# Reading a minibinder's interface with a viral helicase domain

The starting design is an 88-residue minibinder that lays its first two helices against the C-terminal helicase domain of replication protein 1a from Cowpea chlorotic mottle virus.

Target sequence: TETWRCPQDVISAVQTLKRGGNRTSKYLGWKSHSKVSRSISHKEIASPLQVTLSREKFYLTMTQADKAALVSRAKDFPELDKAWIEKHIKTVHEAQGVSVDHAVLVRLKSTKCDLFKTEEYCLVALTRHKITFEYLYVGMLSGDLIFRSIS

Starting binder: SSEEIRDLLEYMAEYIRNGEIKSALSLAEVAFDEISSSLSGSEAEEIKRLLEEAEKLISEGSDEAKKRATRILERILQMLLKKFEELQ

This is the structural model for those sequences.
């Protein structure tokens, strides 16, 4: 039996992810050491303007363009200085090995993003947080493994 | 890549439309860096001059300076879009 350090609902999401987003999973005997049972939420947003940057949260994007859009937004918030921006806004690729309390995955690109169809990147995105994970997305993306794994 | 530049320009346009001119300027600088190797020297110098002027106006912060900065950012966006479309 495998034992995970991530929140309990992440175990189910990862099992779904590893089956290509299909919830017809058999019990795999995975369990979590975390006392956090429900950590995952998602919300459709209309534009980058609806992303509220909070100092305690860690922001993830799949693409450099989405990262640039968030970094640009952060410059309007004087409490979010350059050092904070560099540490808290990263692509999923850049965030490998990072562990944080609160993670927010942001997708501003609504078409043709192959990284949302790539198990390895989705797994990294889902497993950075210890307490909360939010998925904020603009429009429905065909083949979105994150959405299929958590919804 | 072509997809990333398109995304940057779309996000820049969104920020301009919503009056987020500081964010728009920051994103314009990123988009300019991505496309600058495809610009002629005169095009690149013009955009660089416009970016510097917009930055100064945004720093001044008056309503009139912000309106002028917005018009400059719209021109920068038009120039970058024109070059991007030519490259397609």
């Amino acid at each position: 039996t495998e034992t995970w350090r991530c929140p309990q609902d992440v175990i189910s999401a990862v099992q779904t992810l590893k089956r290509g987003g299909n919830r017809t999973s058999k019990y795999l005997g995975w369990k979590s050491h975390s006392k956090v049972s429900r950590s995952i939420s998602h919300k459709e947003i209309a534009s980058p303007l609806q992303v509220t940057l909070s100092r305690e949260k860690f922001y993830l994007t799949m693409t450099q363009a989405d990262k640039a859009a968030l970094v640009s937004r952060a410059k309007d918030f004087p409490e979010l200085d350059k050092a904070w921006i560099e540490k808290h806004i990263k692509t999923v690729h850049e965030a490998q090995g990072v562990s944080v309390d609160h993670a927010v995955l942001v997708r501003l690109k609504s078409t043709k993003c192959d990284l949302f169809k790539t198990e390895e990147y989705c797994l990294v995105a889902l497993t950075r947080h210890k307490i909360t994970f939010e998925y904020l997305y603009v429009g429905m993306l065909s083949g979105d493994l994150i959405f299929r794994s958590i919804s | 890549s072509s997809e990333e530049i398109r995304d940057l320009l779309e996000y820049m346009a969104e920020y301009i439309r919503n009056g987020e001119i500081k964010s728009a300027l920051s994103l314009a600088e990123v988009a300019f860096d991505e496309i600058s190797s495809s610009l002629s020297g005169s095009e690149a110098e013009e955009i660089k001059r416009l970016l510097e002027e917009a930055e100064k106006l945004i720093s001044e912060g008056s309503d009139e300076a912000k309106k002028r900065a917005t018009r400059i950012l719209e021109r920068i966006l038009q120039m970058l879009l024109k070059k991007f479309e030519e490259l397609q």

The structures and binding effects described here are all computed predictions, and none is measured.

On the binder's first helix, E3 and D7 form salt bridges with target K109. Binder Y11 rests against target A65, A69 and L108, while binder Y15 meets target P48, L49 and R73. The connecting loop and second helix lie beside target S72, K75 and D76. Each variant is compared with the parent, meaning the best design so far.

## D7I and Y15E

Q: What happens when the binder's first helix takes D7I and Y15E?

A: The variant is a far poorer predicted binder and is dropped. It cannot be placed reliably on the target, so its contacts are unknown. Isoleucine cannot keep the salt bridge to target K109, and glutamate puts charge where a ring covered nonpolar target P48 and L49. Either could contribute.

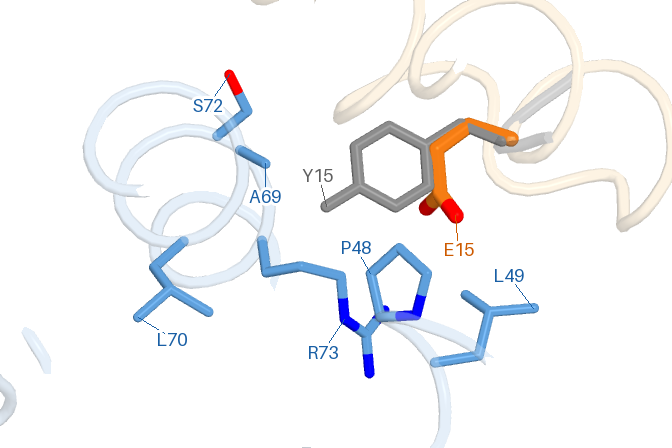
Y15E is overlaid on the parent's pose near target P48, L49 and R73, with the old side chain gray, the new one orange and target residues blue. Dashes in these pictures mark polar contacts in a single prediction; the description keeps to bonds found in a majority of the models.

## E4S and Y15F

Q: How does the same helix take E4S with Y15F?

A: The pair is predicted to weaken binding, so the parent stays. Phenylalanine still meets target P48 and L49, but loses contact with target R73 and the hydrogen bond to target A69's backbone. Serine gives up hydrogen bonds to the backbone of target Q64 and A65. These losses cannot be weighed separately.

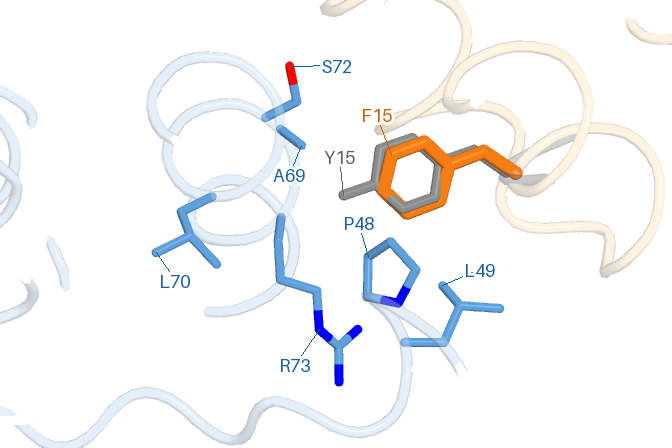
Y15F appears beside target P48, L49, A69 and R73.

## E4P and S23N

Q: What about E4P in the first helix and S23N in the second?

A: Predicted binding weakens greatly, and neither swap is kept. Asparagine hydrogen-bonds to target S72 and D76, but binder S26 loses its bond to that serine. Proline forfeits the bonds to target Q64 and A65, and may also disturb its own helix.

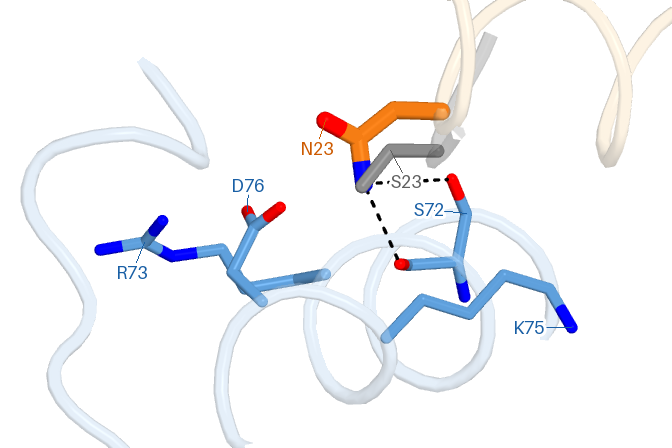
S23N is shown with target S72, R73, K75 and D76.

## L57N

Q: Does L57N, a polar swap in the third helix, matter?

A: Predicted binding is about the same, and the parent remains. Neither side chain makes lasting contact with the target, which probably explains the indifference.

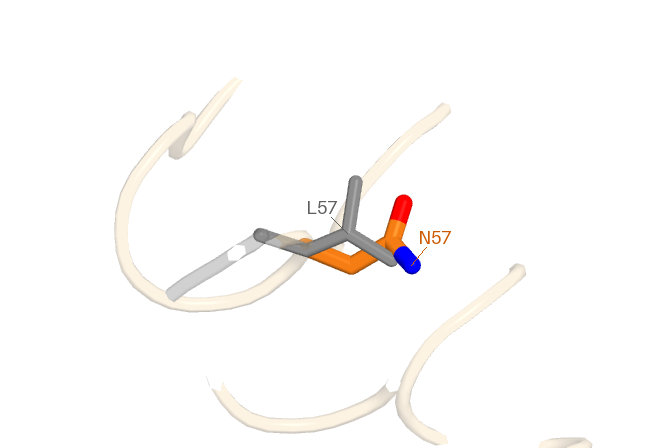
L57N is shown with no target residue near enough to draw.

## Y11A and E20D

Q: What follows from shortening two side chains, with Y11A in the first helix and E20D in the loop?

A: A much poorer predicted binder results, and it is discarded. No dependable bound arrangement emerges. Alanine removes the ring covering target A65, A69 and L108, plus the hydroxyl bonding to target D66. That is a plausible cause, though aspartate might also compromise the loop's salt bridge with target R73.

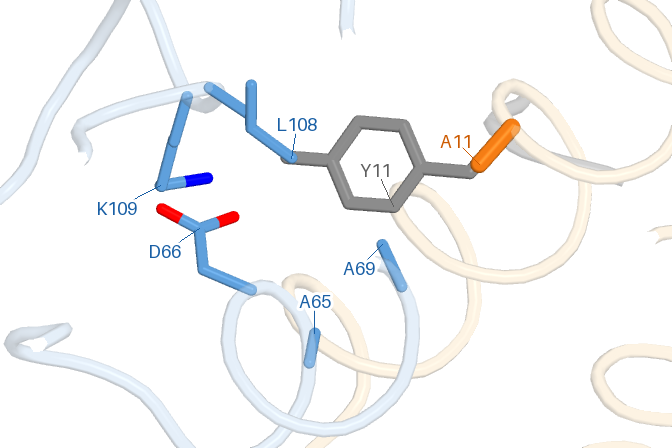
Y11A is overlaid on the parent's pose by target A65, D66, A69 and L108.

## K22E and S26N

Q: How does the second helix respond to K22E with S26N?

A: Predicted binding hardly moves, so the parent stands. Binder K22 only grazes the target, and its replacement brings negative charge near target D76. Asparagine stays against target S72 and K75, hydrogen-bonding to the serine's backbone but no longer to the lysine. The effects may be small or may cancel.

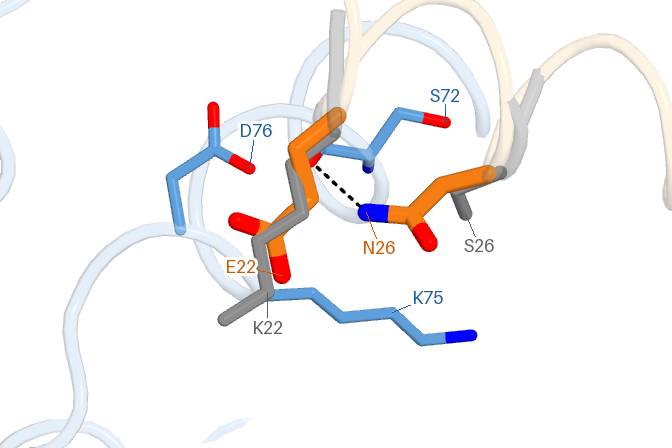
S26N and K22E face target S72, K75 and D76.

## E14I

Q: What does E14I, from charged to nonpolar, do in the first helix?

A: It is predicted to strengthen binding, and this variant becomes the parent. Both side chains merely brush target S47 and P48, so the contacts do not explain the gain. An uncharged residue may be easier to accommodate beside the proline ring.

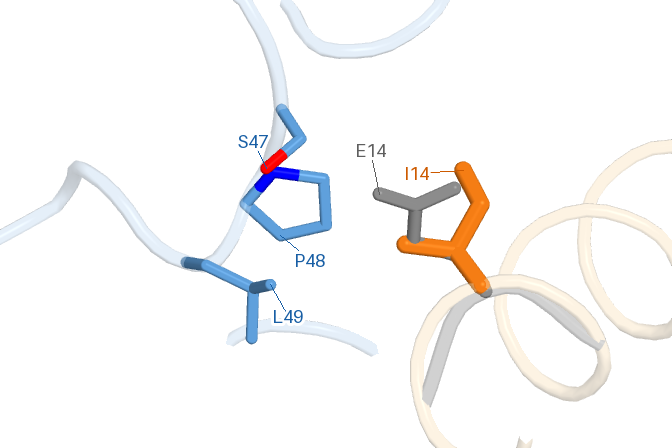
E14I lies near target S47, P48 and L49.

## E20S and S23A

Q: With I14 in place, what comes of E20S in the loop and S23A in the second helix?

A: This is a better predicted binder, and both swaps carry forward. In the outgoing parent, E20 touches target L49 but holds its negative charge near target D76. Serine replaces that likely repulsion with a hydrogen bond. Alanine surrenders bonds to target S72 and D76, though it generally favors a helix. Neither swap can claim the gain alone.

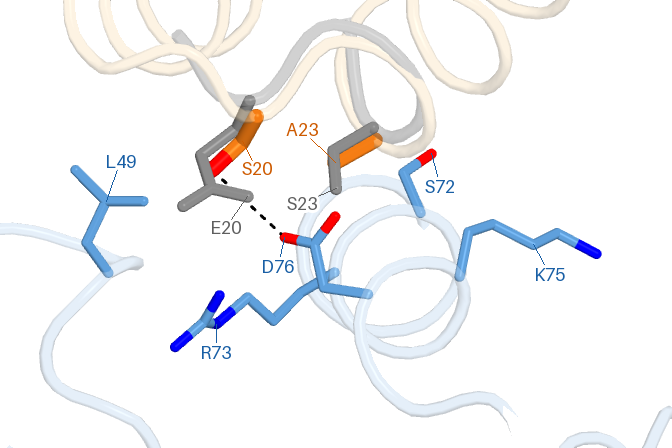
E20S and S23A are drawn with target L49, S72, R73 and D76.

## I14V and L27V

Q: What if both interface helices take a smaller side chain, through I14V and L27V?

A: The variant is a comparable predicted binder and is not adopted. Binder V14 keeps the contact that I14 now makes with target P48. Binder V27 loses side-chain contact with target A68 and S72, but binder V30 and A23 take up those surfaces, perhaps compensating.

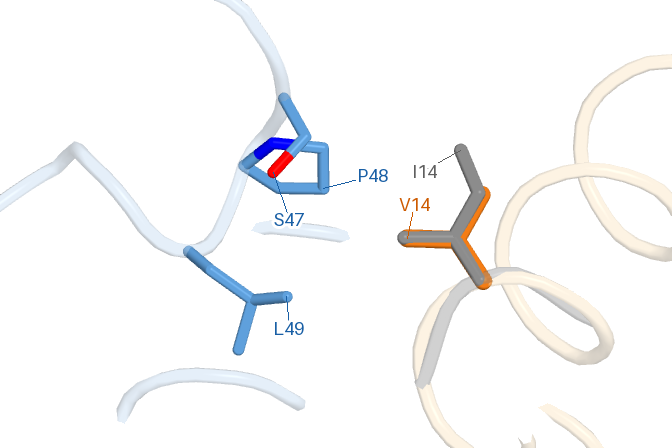
I14V sits beside target S47, P48 and L49.

## D7Y and A23D

Q: How do D7Y in the first helix and A23D in the second fare?

A: Together they are predicted to weaken binding sharply, leaving the parent in place. The variant has no trustworthy pose to inspect. Tyrosine cannot form the salt bridge to target K109, while the new aspartate would sit near target D76, where like charges could repel.

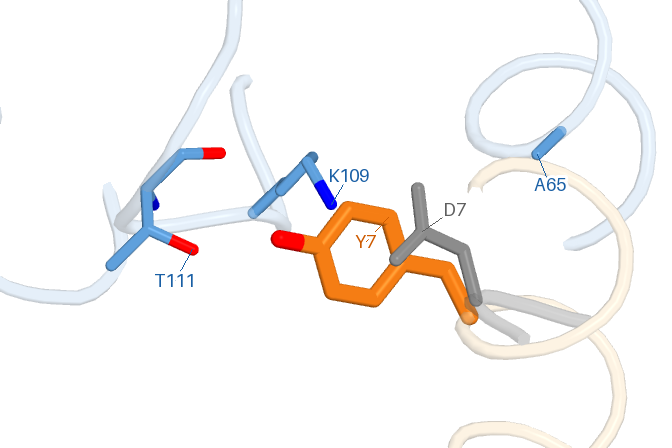
D7Y is overlaid on the parent's pose near target A65, K109 and T111.

## D7W and S20H

Q: What do two rings bring, with D7W in the first helix and S20H in the loop?

A: Predicted binding stays level, and the parent is retained. Tryptophan lies against target K109 and S110 without the salt bridge. Histidine trades the hydrogen bond to target D76 for contact with target L49. New packing may offset the lost polar interactions.

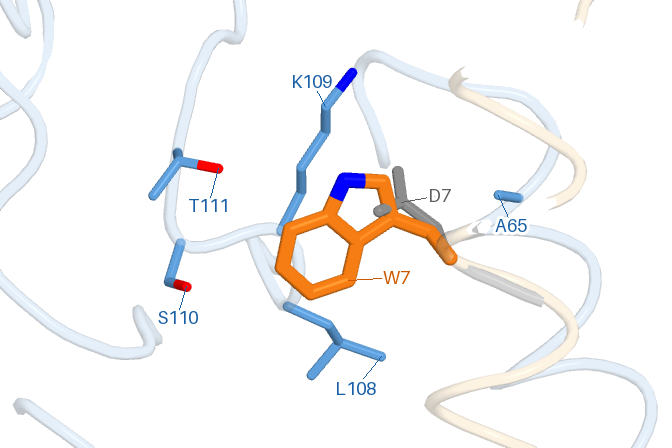
D7W is shown by target L108, K109 and S110.

## D7M

Q: What does the single swap D7M do?

A: It makes little difference to predicted binding and is not kept. Methionine still leans on target K109 but cannot pair with its charge. This suggests the salt bridge from binder position 7 is dispensable.

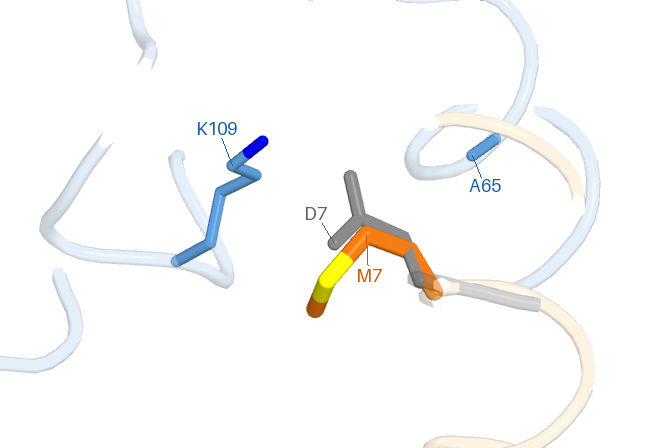
D7M appears with target A65 and K109.

## Y15F and A28G

Q: How does Y15F behave alongside A28G in the second helix?

A: The variant roughly matches the parent as a predicted binder and does not replace it. Phenylalanine loses the hydrogen bond to target A69 but here keeps contact with target P48, L49 and R73. Binder position 28 has no stable target contact either way. In this setting, the ring seems to matter more than its hydroxyl.

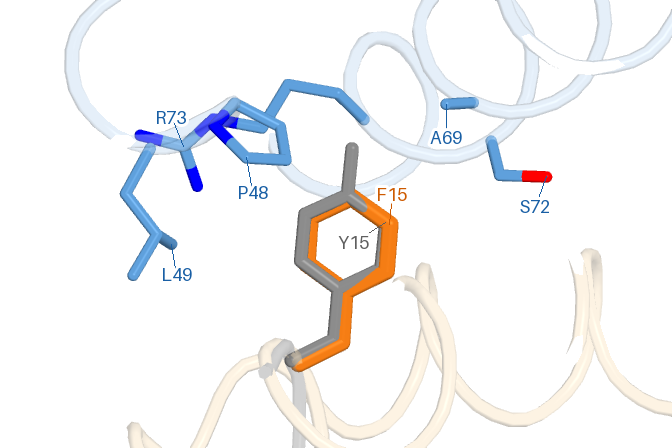
Y15F is drawn among target P48, L49, A69 and R73.

## L27I

Q: Does moving a side-chain branch, with L27I in the second helix, change anything?

A: Predicted binding is essentially unchanged, so leucine stays. Side-chain contact shifts from target A68 and S72 to target A69, while the backbone hydrogen bond to target S72 persists. Binder V30 reaches target A68, suggesting this patch accepts several packing arrangements.

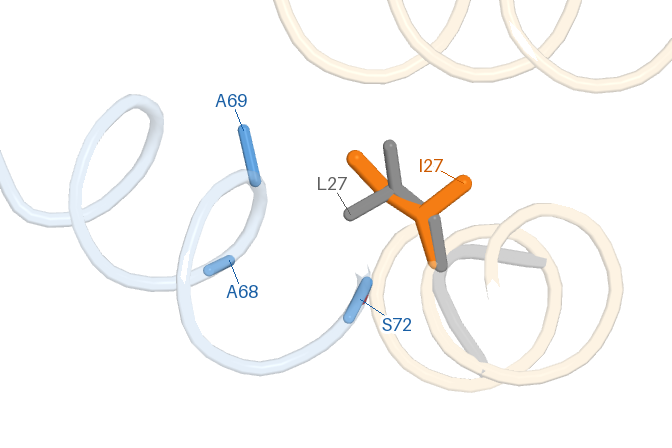
L27I faces target A68, A69 and S72.

## E4G and S26N

Q: What results from E4G in the first helix with S26N in the second?

A: There is no clear shift in predicted binding, and the parent continues. Glycine loses most of the contact with target A65, but E4 in this parent already lacks its original hydrogen bonds and may have little to lose. Asparagine preserves serine's contacts with target S72 and K75.

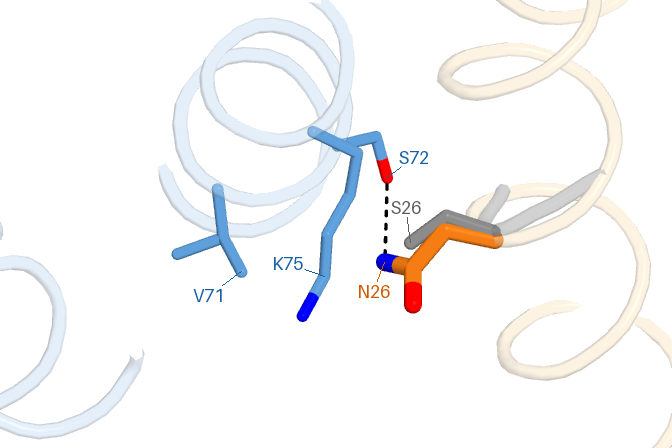
S26N lies beside target V71, S72 and K75.

## D7Y

Q: What does D7Y do by itself?

A: It leaves predicted binding about where it was and is not carried forward. Tyrosine rests on target K109 and hydrogen-bonds to target T111, while binder positions 3 and 7 both lose their salt bridges. This points to A23D, alone or in combination, as the trouble in the earlier pair.

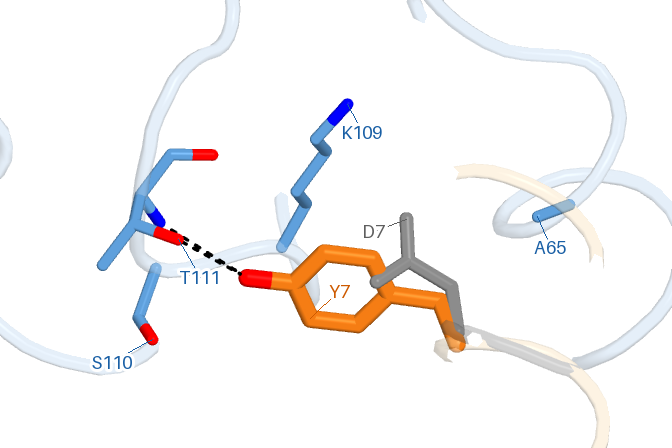
D7Y is shown with target K109, S110 and T111.

## I14T

Q: How does the more polar I14T suit the first helix?

A: It gives a similar predicted binder, and isoleucine is retained. Threonine only skims target S47, P48 and L49, where isoleucine sits against the proline. The gain from E14I may therefore owe more to removing glutamate than to adding nonpolar contact.

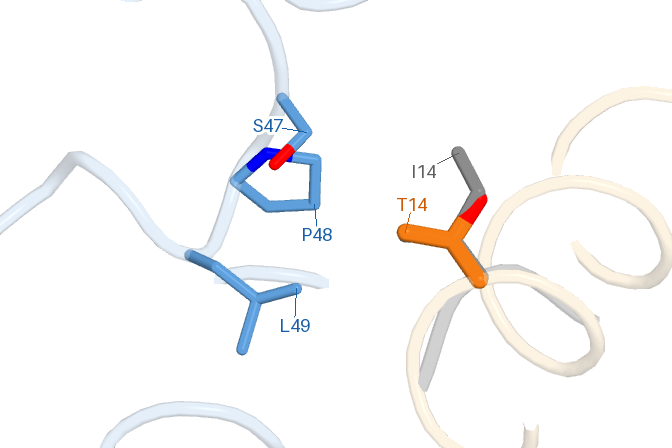
I14T appears near target S47, P48 and L49.

## The design with E14I, E20S and S23A

The best design overall carries these three swaps. It is a far better predicted binder than the start, with a confidently modelled interface.

Final binder: SSEEIRDLLEYMAIYIRNGSIKAALSLAEVAFDEISSSLSGSEAEEIKRLLEEAEKLISEGSDEAKKRATRILERILQMLLKKFEELQ

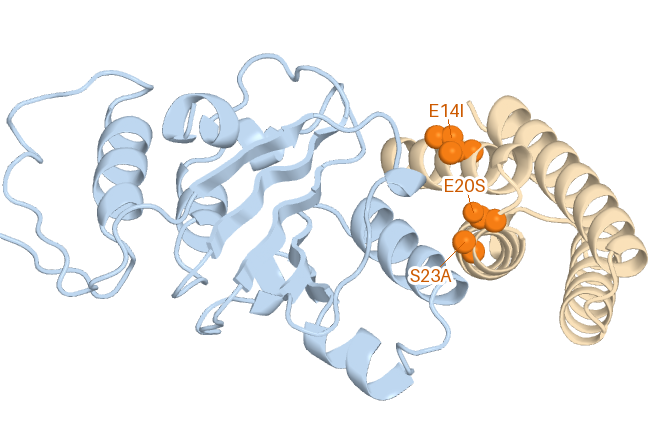
The whole complex shows the target in pale blue and the binder in pale orange, with the side chains from E14I, E20S and S23A as orange spheres.

## What this target wants from a binder

The predictions favor aromatic rings at binder positions 11 and 15, the first over target A65, A69 and L108, the second against target P48, L49 and R73. Variants lacking either ring are far poorer predicted binders, although each carries a second swap. Tyrosine is the safer choice at 15, since phenylalanine appears in both a neutral variant and a poorer one.

Around these rings, the predictions favor uncharged binder residues: isoleucine, valine or threonine at 14, and serine at 20 paired with alanine at 23. Acidic side chains at these positions look best avoided, with target D76 a likely reason at 20 and 23. Proline at 4 combined with asparagine at 23 is also disfavored.

The supporting contacts allow more freedom. Binder position 27 accepts leucine, isoleucine or valine, and position 26 accepts serine or asparagine beside target S72. Next to target K109, binder position 7 can hold aspartate, methionine, tyrosine or tryptophan with similar predicted binding.